Nanobody design against an Ereboglobus phosphoribosyltransferase domain-containing protein

An arginine on a helix stood out at the binding site on this target, a phosphoribosyltransferase domain-containing protein from Ereboglobus. Hydrophobic strand residues and acidic loop residues made up much of the remaining surface. All structures here were computed, and every verdict on binding came from calculated interface scores rather than experiments.

Target sequence, possibly one domain of the protein: MTPLAFEMISARLRAWQFPGGIDGVVGIASGGVVPAALAAHQLGVGMRVIALNYRDEKNEPRHAEPVLLGSAPDLGAWKRVLLVDDVWVSGKSWRAARALLPETIEVLPFVMKGKVDFALISDINGCVMWPWKTYPQTE

Starting nanobody (VHH): QVQLQESGGGLVQAGGSLRLSCAASGSISTSYLRGWYRQAPGKQREFVAISIGSSPFYAGSVKGRFTISRDNAKNTVYLQMNSLEPEDTAVYYCNVDGKTGGYWGQGTQVTVSA

Computed backbone of the complex, before any changes:
Amino acid sequence: MTPLAFEMISARLRAWQFPGGIDGVVGIASGGVVPAALAAHQLGVGMRVIALNYRDEKNEPRHAEPVLLGSAPDLGAWKRVLLVDDVWVSGKSWRAARALLPETIEVLPFVMKGKVDFALISDINGCVMWPWKTYPQTE
Amino acid sequence: QVQLQESGGGLVQAGGSLRLSCAASGSISTSYLRGWYRQAPGKQREFVAISIGSSPFYAGSVKGRFTISRDNAKNTVYLQMNSLEPEDTAVYYCNVDGKTGGYWGQGTQVTVSA
Repeated sequence: MTPLAFEMISARLRAWQFPGGIDGVVGIASGGVVPAALAAHQLGVGMRVIALNYRDEKNEPRHAEPVLLGSAPDLGAWKRVLLVDDVWVSGKSWRAARALLPETIEVLPFVMKGKVDFALISDINGCVMWPWKTYPQTE
Repeated sequence: QVQLQESGGGLVQAGGSLRLSCAASGSISTSYLRGWYRQAPGKQREFVAISIGSSPFYAGSVKGRFTISRDNAKNTVYLQMNSLEPEDTAVYYCNVDGKTGGYWGQGTQVTVSA
């Protein structure tokens, strides 16, 4: 697994061209929570969280399809939101989360890593270690 | 209820172009996601492109070669595929994600010969 430095992520975020007019950010828990917070901070907007039980702590599917945990967040008057996950492989989790948000809201993708043009990191192959996540090895 | 019909698939030589169309029946909000996925034999369905409002998003493997577009007046989404490679051979599926969950077409075969 490739460890990622927060300084590299921060530099890429500062250079990232987010879509204009974003009212708020929705993070897909749990892996998307810190990414969403970073995006929301950079955009100067609020954030909400949507929880799906799709992958375990080893990033392996718990279920064939994502399962909603709890209720979908109240987005208030937001009309254009950024829906954020940590990794895009097939996009199943992202699409499942999108389906649980109001149809009247324009929902745009952003992920930390993936082979897509809305990923902050598309040039690193294999699994990565996020600087905000604790892994079971001793320092 | 939305029904989707893909067209425009076929056999093409490497380097060639095809334009896929997906016509939708019924009224579809402009905020609905419209997209293209593909599935090669023995592989899982993979993301190709989506259009959200006027904003397009692509898989890295097709960026710069494929263009998604939509004509809201005709309830139609398009996929212009240029510089086709044998690795693009797959059944291409149109998708609309809307009020009652996602709708999928039956697929159209694209075959790219060397």

Numbering is sequential along each chain and follows no antibody scheme. At the start, the binder's Y37, N95 and D97 surrounded that arginine, the target's R95, while CDR1 met the target's E103. CDR2 and the framework residue F47 covered a hydrophobic patch that included the target's L108, P109 and F118. A script chose the edits, all in the binder. Each step was built on and compared with the reference, the best design up to that point.

Step 1 combined Y to F at position 32 in CDR1 with D to N at position 97 in CDR3, and underperformed badly in silico. Y32 had hydrogen-bonded to the target's E103, and D97 had formed a salt bridge with the target's R95. The edits removed the hydroxyl and the charge behind those interactions, and the variant could not be placed reliably. Either loss could have been responsible.

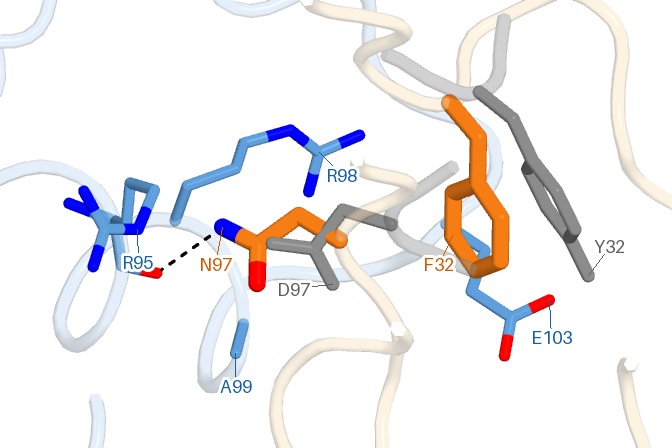
Y to F at position 32 and D to N at position 97 near the target's R95 and E103, with old side chains gray, new ones orange and target residues blue. Dashes in these pictures mark polar contacts in a single prediction; only those that persist from model to model count as bonds in the text.

Step 2, I to S at position 52 in CDR2 with K to R at position 99 in CDR3, was predicted to be very harmful. I52 had rested against the target's V107, L108 and P109, and K99 against its E103. No trustworthy binding mode emerged. Serine offers little to a hydrophobic strand, but the arginine may also have contributed.

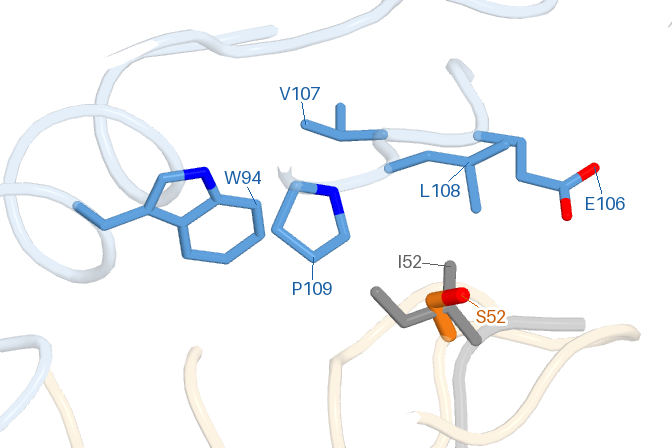
I to S at position 52, with the target's W94, V107, L108 and P109.

In step 3, S to Y at position 55 in CDR2 was superior by the score. Serine had only grazed the target's R80. Tyrosine hydrogen-bonded to R80 and lay against it, P19 and L108, and a ring with a polar tip plausibly suited this mixed surface. The edit was carried into the reference.

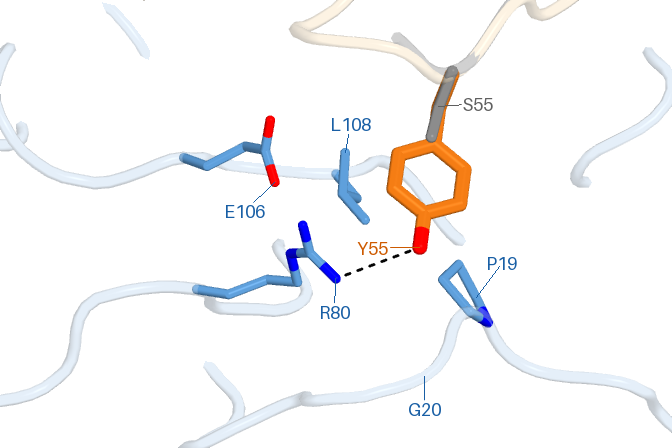
S to Y at position 55, with the target's P19, R80 and L108.

I to G at position 52, step 4, was predicted to be harmful. Isoleucine had covered the target's L108 and P109, whereas glycine hardly reached E106 and L108. The binder's S29, Y32 and Y55 picked up contacts, and its K99 lost one with the target's E103. The gains apparently did not make up for the missing hydrophobic side chain.

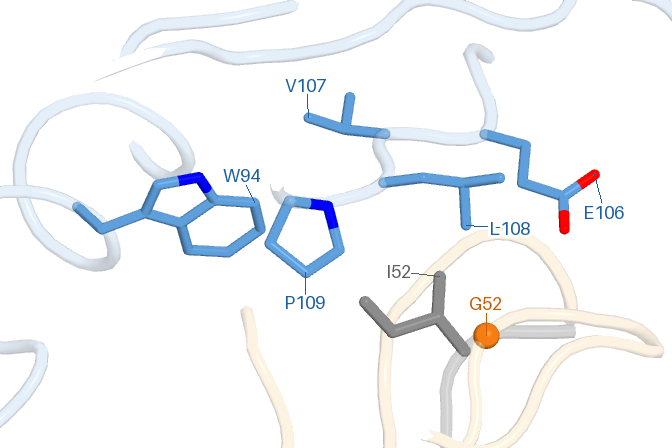
I to G at position 52, with the target's E106, L108 and P109.

Step 5 paired S to N at position 31 in CDR1 with K to G at position 99, and was far inferior by the score. Asparagine kept serine's hydrogen bond to the backbone of the target's E103. Glycine gave up lysine's contact with that glutamate and merely brushed the target's A99. Removing a positive charge near an acid may have mattered, though the effects of the edits could not be separated.

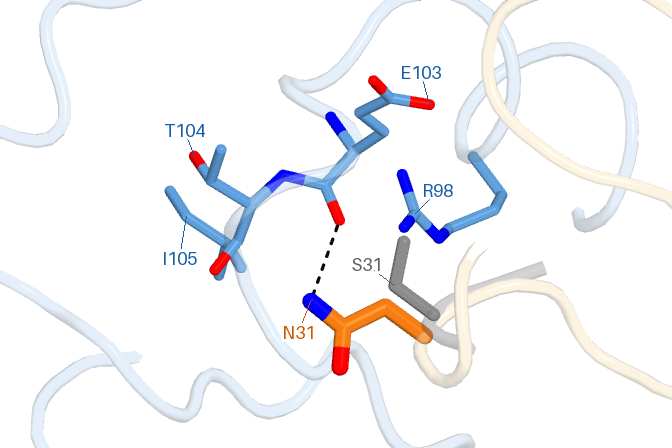
S to N at position 31, with the target's R98 and E103.

Step 6, Y to N at position 55 with P to G at position 56, was predicted to be harmless but no improvement. Asparagine lost the tyrosine's packing and hydrogen bond, keeping only faint contact with the target's R80, E106 and L108. Position 56 stayed marginal to the target's D117, and the binder's S31 gained contact with the target's E103. The contacts did not clearly explain why the loss cost so little. The reference was kept.

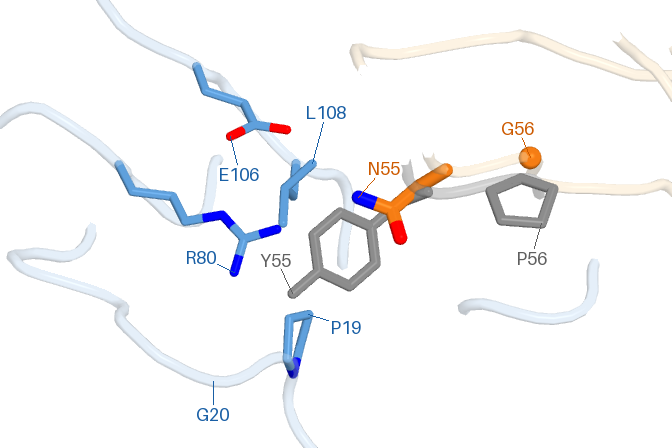
Y to N at position 55 and P to G at position 56, with the target's R80, E106 and L108.

With G to R at position 53 in CDR2, step 7 heavily underperformed in silico. Glycine had just reached the target's E106, and the arginine variant had no dependable modelled position. Although arginine could in principle pair with that glutamate, it may have been too bulky, or the loop may have needed glycine's backbone freedom.

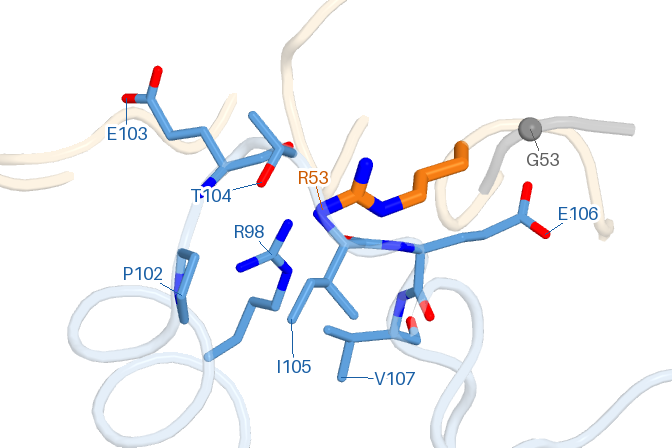
G to R at position 53, laid onto the earlier design's pose near the target's E103, I105 and E106.

Step 8 made Y to S at position 32 and Y to N at position 55, and was inferior by the score. S32 made no stable contact, where tyrosine had both leaned on and hydrogen-bonded to the target's E103. N55 lost the contacts with the target's P19 and R80, but hydrogen-bonded to E106 and still met L108. Since N55 had been tolerated in step 6, position 32 was the likelier cause, though it was not tested alone.

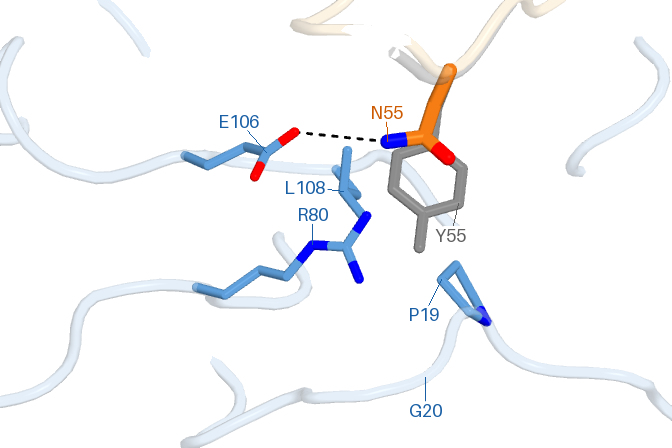
Y to N at position 55, with the target's R80, E106 and L108.

In step 9, N to L at position 95 and G to A at position 98, both in CDR3, were together predicted to be very helpful. Asparagine's hydrogen bond to the target's R95 gave way to leucine packing, which arginine's long side chain can support. Glycine had skimmed the target's A99, and alanine made no lasting contact.

CDR1 changed its contacts too. The binder's L33 now met the target's R95, while S31 hydrogen-bonded to the target's R98 and Y32 settled against it. The target's E103 lost its hydrogen bond from Y32 and its packing with K99. A closer fit along the helix may explain the gain, but neither edit could be credited alone. Both entered the reference.

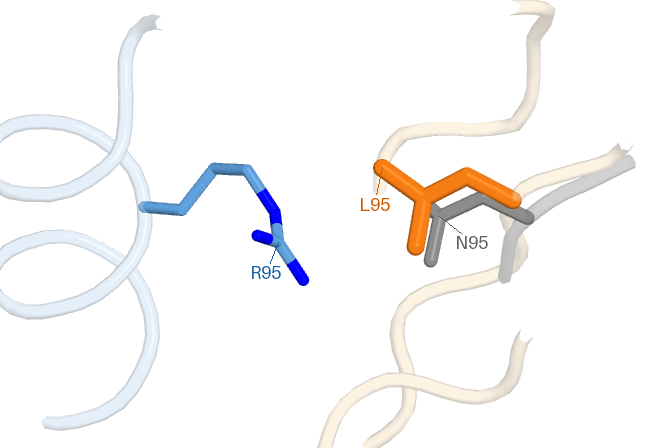
N to L at position 95, with the target's R95.

Y to A at position 58 in CDR2 left step 10 far inferior by the score. The binder's main chain kept its hydrogen bonding to the target's D117, but the ring's packing against that residue vanished. Backbone pairing alone seemed insufficient here.

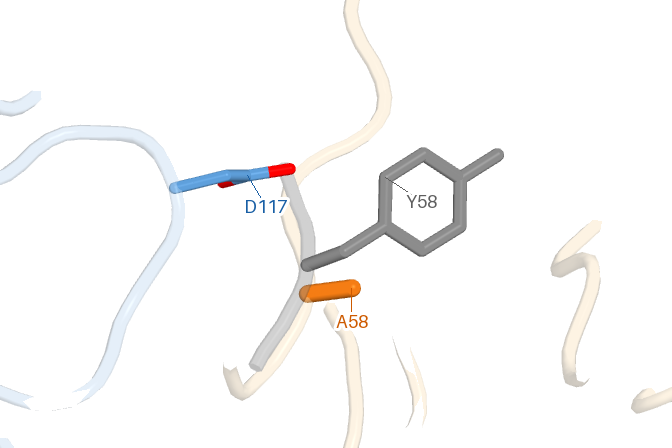
Y to A at position 58, with the target's D117.

Step 11, F to I at position 57 in CDR2, was predicted to be severely harmful. Phenylalanine had spanned the target's L108, P109 and F118, and with isoleucine the arrangement of the complex became uncertain. Isoleucine is also hydrophobic, so its shorter reach or its branching close to the backbone may have been the problem.

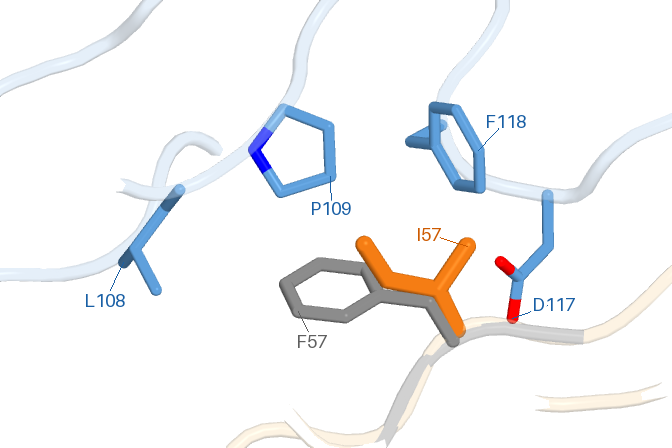
F to I at position 57, laid onto the earlier design's pose near the target's L108, P109 and F118.

F to M at position 57, in step 12, was about level by the score. Methionine lost the packing with the target's L108 but held P109 and F118, and the binder's S29 gained contact with the target's E103. A long, flexible side chain could apparently replace the ring where isoleucine could not. The reference retained F57.

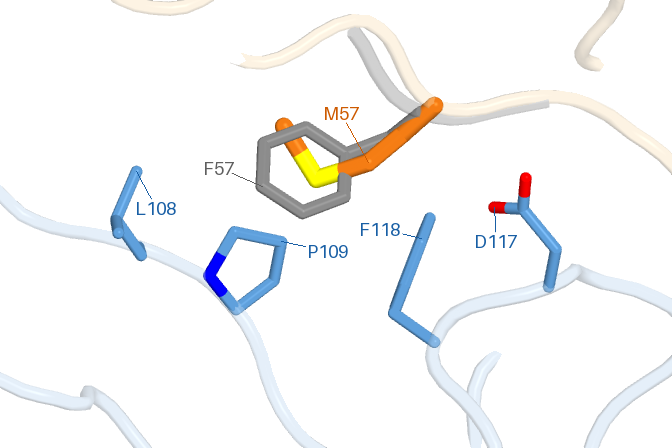
F to M at position 57, with the target's L108, P109 and F118.

Step 13 was K to G at position 99 alone, and it underperformed in silico. Both lysine and glycine were only at the fringe of the target's E103, so direct contacts explained little. The binder's Y32, Y37 and I52 gained contacts with the target's E103, R95 and V107, respectively, but S31 and Y32 let go of the target's R98. The edit may have acted indirectly, through loop shape or charge.

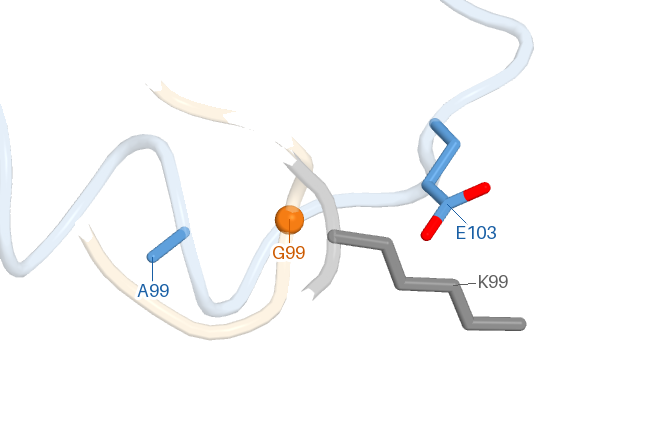
K to G at position 99, with the target's A99 and E103.

In step 14, L to E at position 95 was predicted to be strongly harmful. Glutamate lay against the target's R95 as leucine had, and added a salt bridge. However, the binder's S31 lost its hydrogen bonding to the target's R98 and E103, and Y32 came off R98. Another acid close to the binder's D97 may have been costly to bury, or may have disturbed the fit of CDR1.

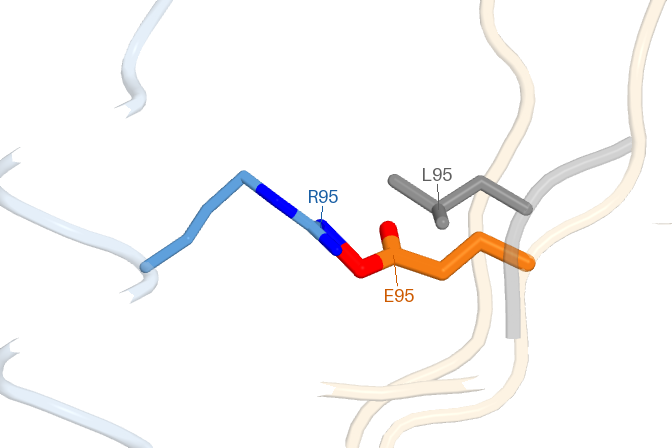
L to E at position 95, with the target's R95.

Step 15 joined L to N at position 33 in CDR1 with L to V at position 95, and was inferior by the score. L33 had fitted against the target's W94 and R95, and L95 against R95, but the polar asparagine and shorter valine made only glancing contacts. The binder's S31 and Y32 again left the target's R98, although Y32 regained its bond to E103 and I52 met P109. Thinner hydrophobic cover of the helix was a plausible cause, with each edit's share unknown.

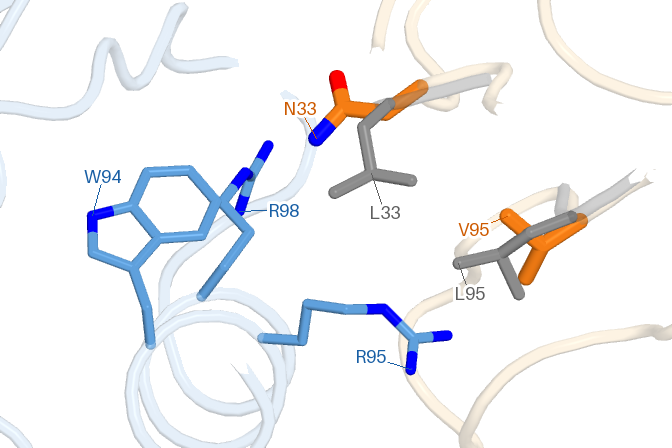
L to N at position 33 and L to V at position 95, with the target's W94, R95 and R98.

G to Y at position 102 in CDR3, step 16, underperformed by a wide margin in silico. Glycine had scarcely met the target's R95. Tyrosine lay against it and hydrogen-bonded to its backbone, and the binder's Y37 also bonded to R95. Yet L33 lost that arginine, and S31 and Y32 lost the target's R98, suggesting that the added bulk displaced CDR1.

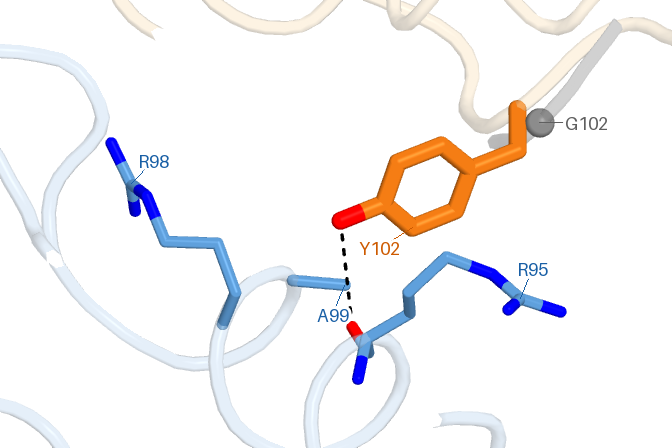
G to Y at position 102, with the target's R95 and R98.

Step 17, Y to S at position 55, was predicted to be harmless, and the reference stayed as it was. Tyrosine's packing on the target's P19, R80, E106 and L108 and its hydrogen bond to R80 shrank to slight contact. This reversed step 3 without a matching penalty, which the contacts did not explain. Tyrosine's benefit may have depended on the rest of the design.

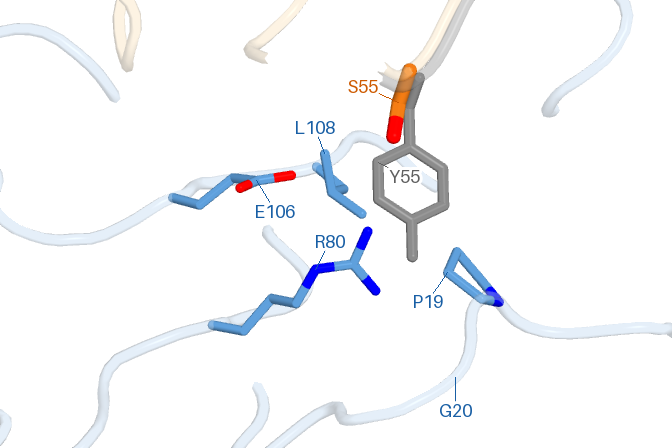
Y to S at position 55, with the target's P19, R80, E106 and L108.

Step 18, D to A at position 97, was far inferior by the score. Alanine could not form aspartate's salt bridge with the target's R95, and no reliable complex was predicted. This single edit pointed to the charge pair as an anchor, consistent with step 1.

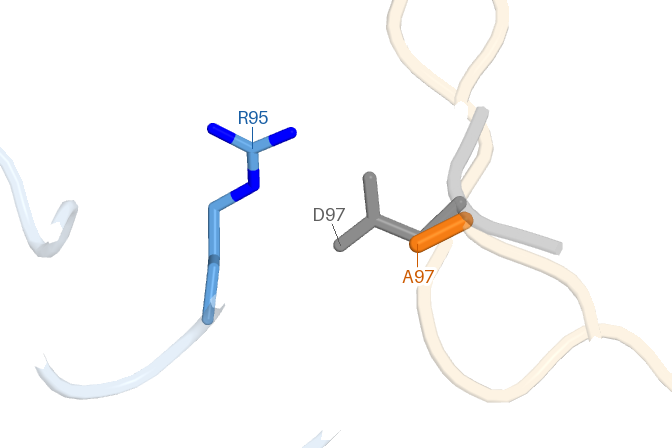
D to A at position 97, laid onto the earlier design's pose near the target's R95.

The best design overall came from step 9 and carried S to Y at position 55, N to L at position 95 and G to A at position 98. It far outperformed the start in silico, and its interface was predicted with confidence.

Final sequence: QVQLQESGGGLVQAGGSLRLSCAASGSISTSYLRGWYRQAPGKQREFVAISIGSYPFYAGSVKGRFTISRDNAKNTVYLQMNSLEPEDTAVYYCLVDAKTGGYWGQGTQVTVSA

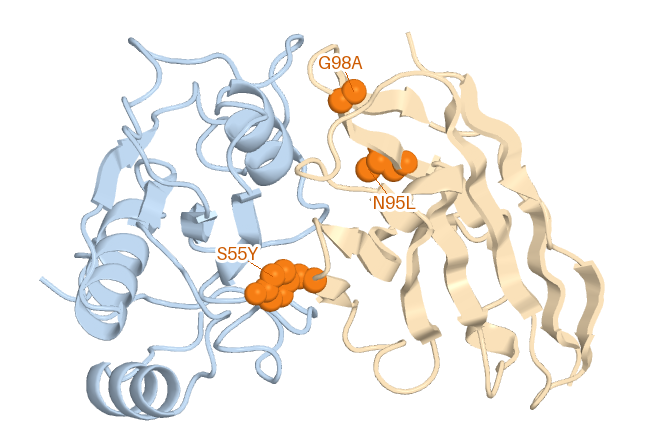
The whole final complex, with the target pale blue, the binder pale orange and side chains that differ from the start as orange spheres.

The predictions favored a binder that met the target's R95 with an aspartate at position 97 and surrounded it with leucines at positions 33 and 95, in a design that also had A98. They favored S31 and Y32 against the target's R98 and E103, with K99 retained. Every later variant that lost the R98 contacts ranked lower, even when it gained hydrogen bonds or a salt bridge.

On the target's hydrophobic patch, the predictions favored isoleucine at binder position 52 and phenylalanine or methionine at 57, with the ring of Y58 against the target's D117. Position 55 was more forgiving. The framework's F47, G60 and K63 also made contacts but were never varied. The edits to avoid, by these predictions, were removing the charge at 97, adding an acid at 95, stripping the side chain at 52, 58 or 99, placing isoleucine at 57, and putting bulky residues in place of the glycines at 53 and 102.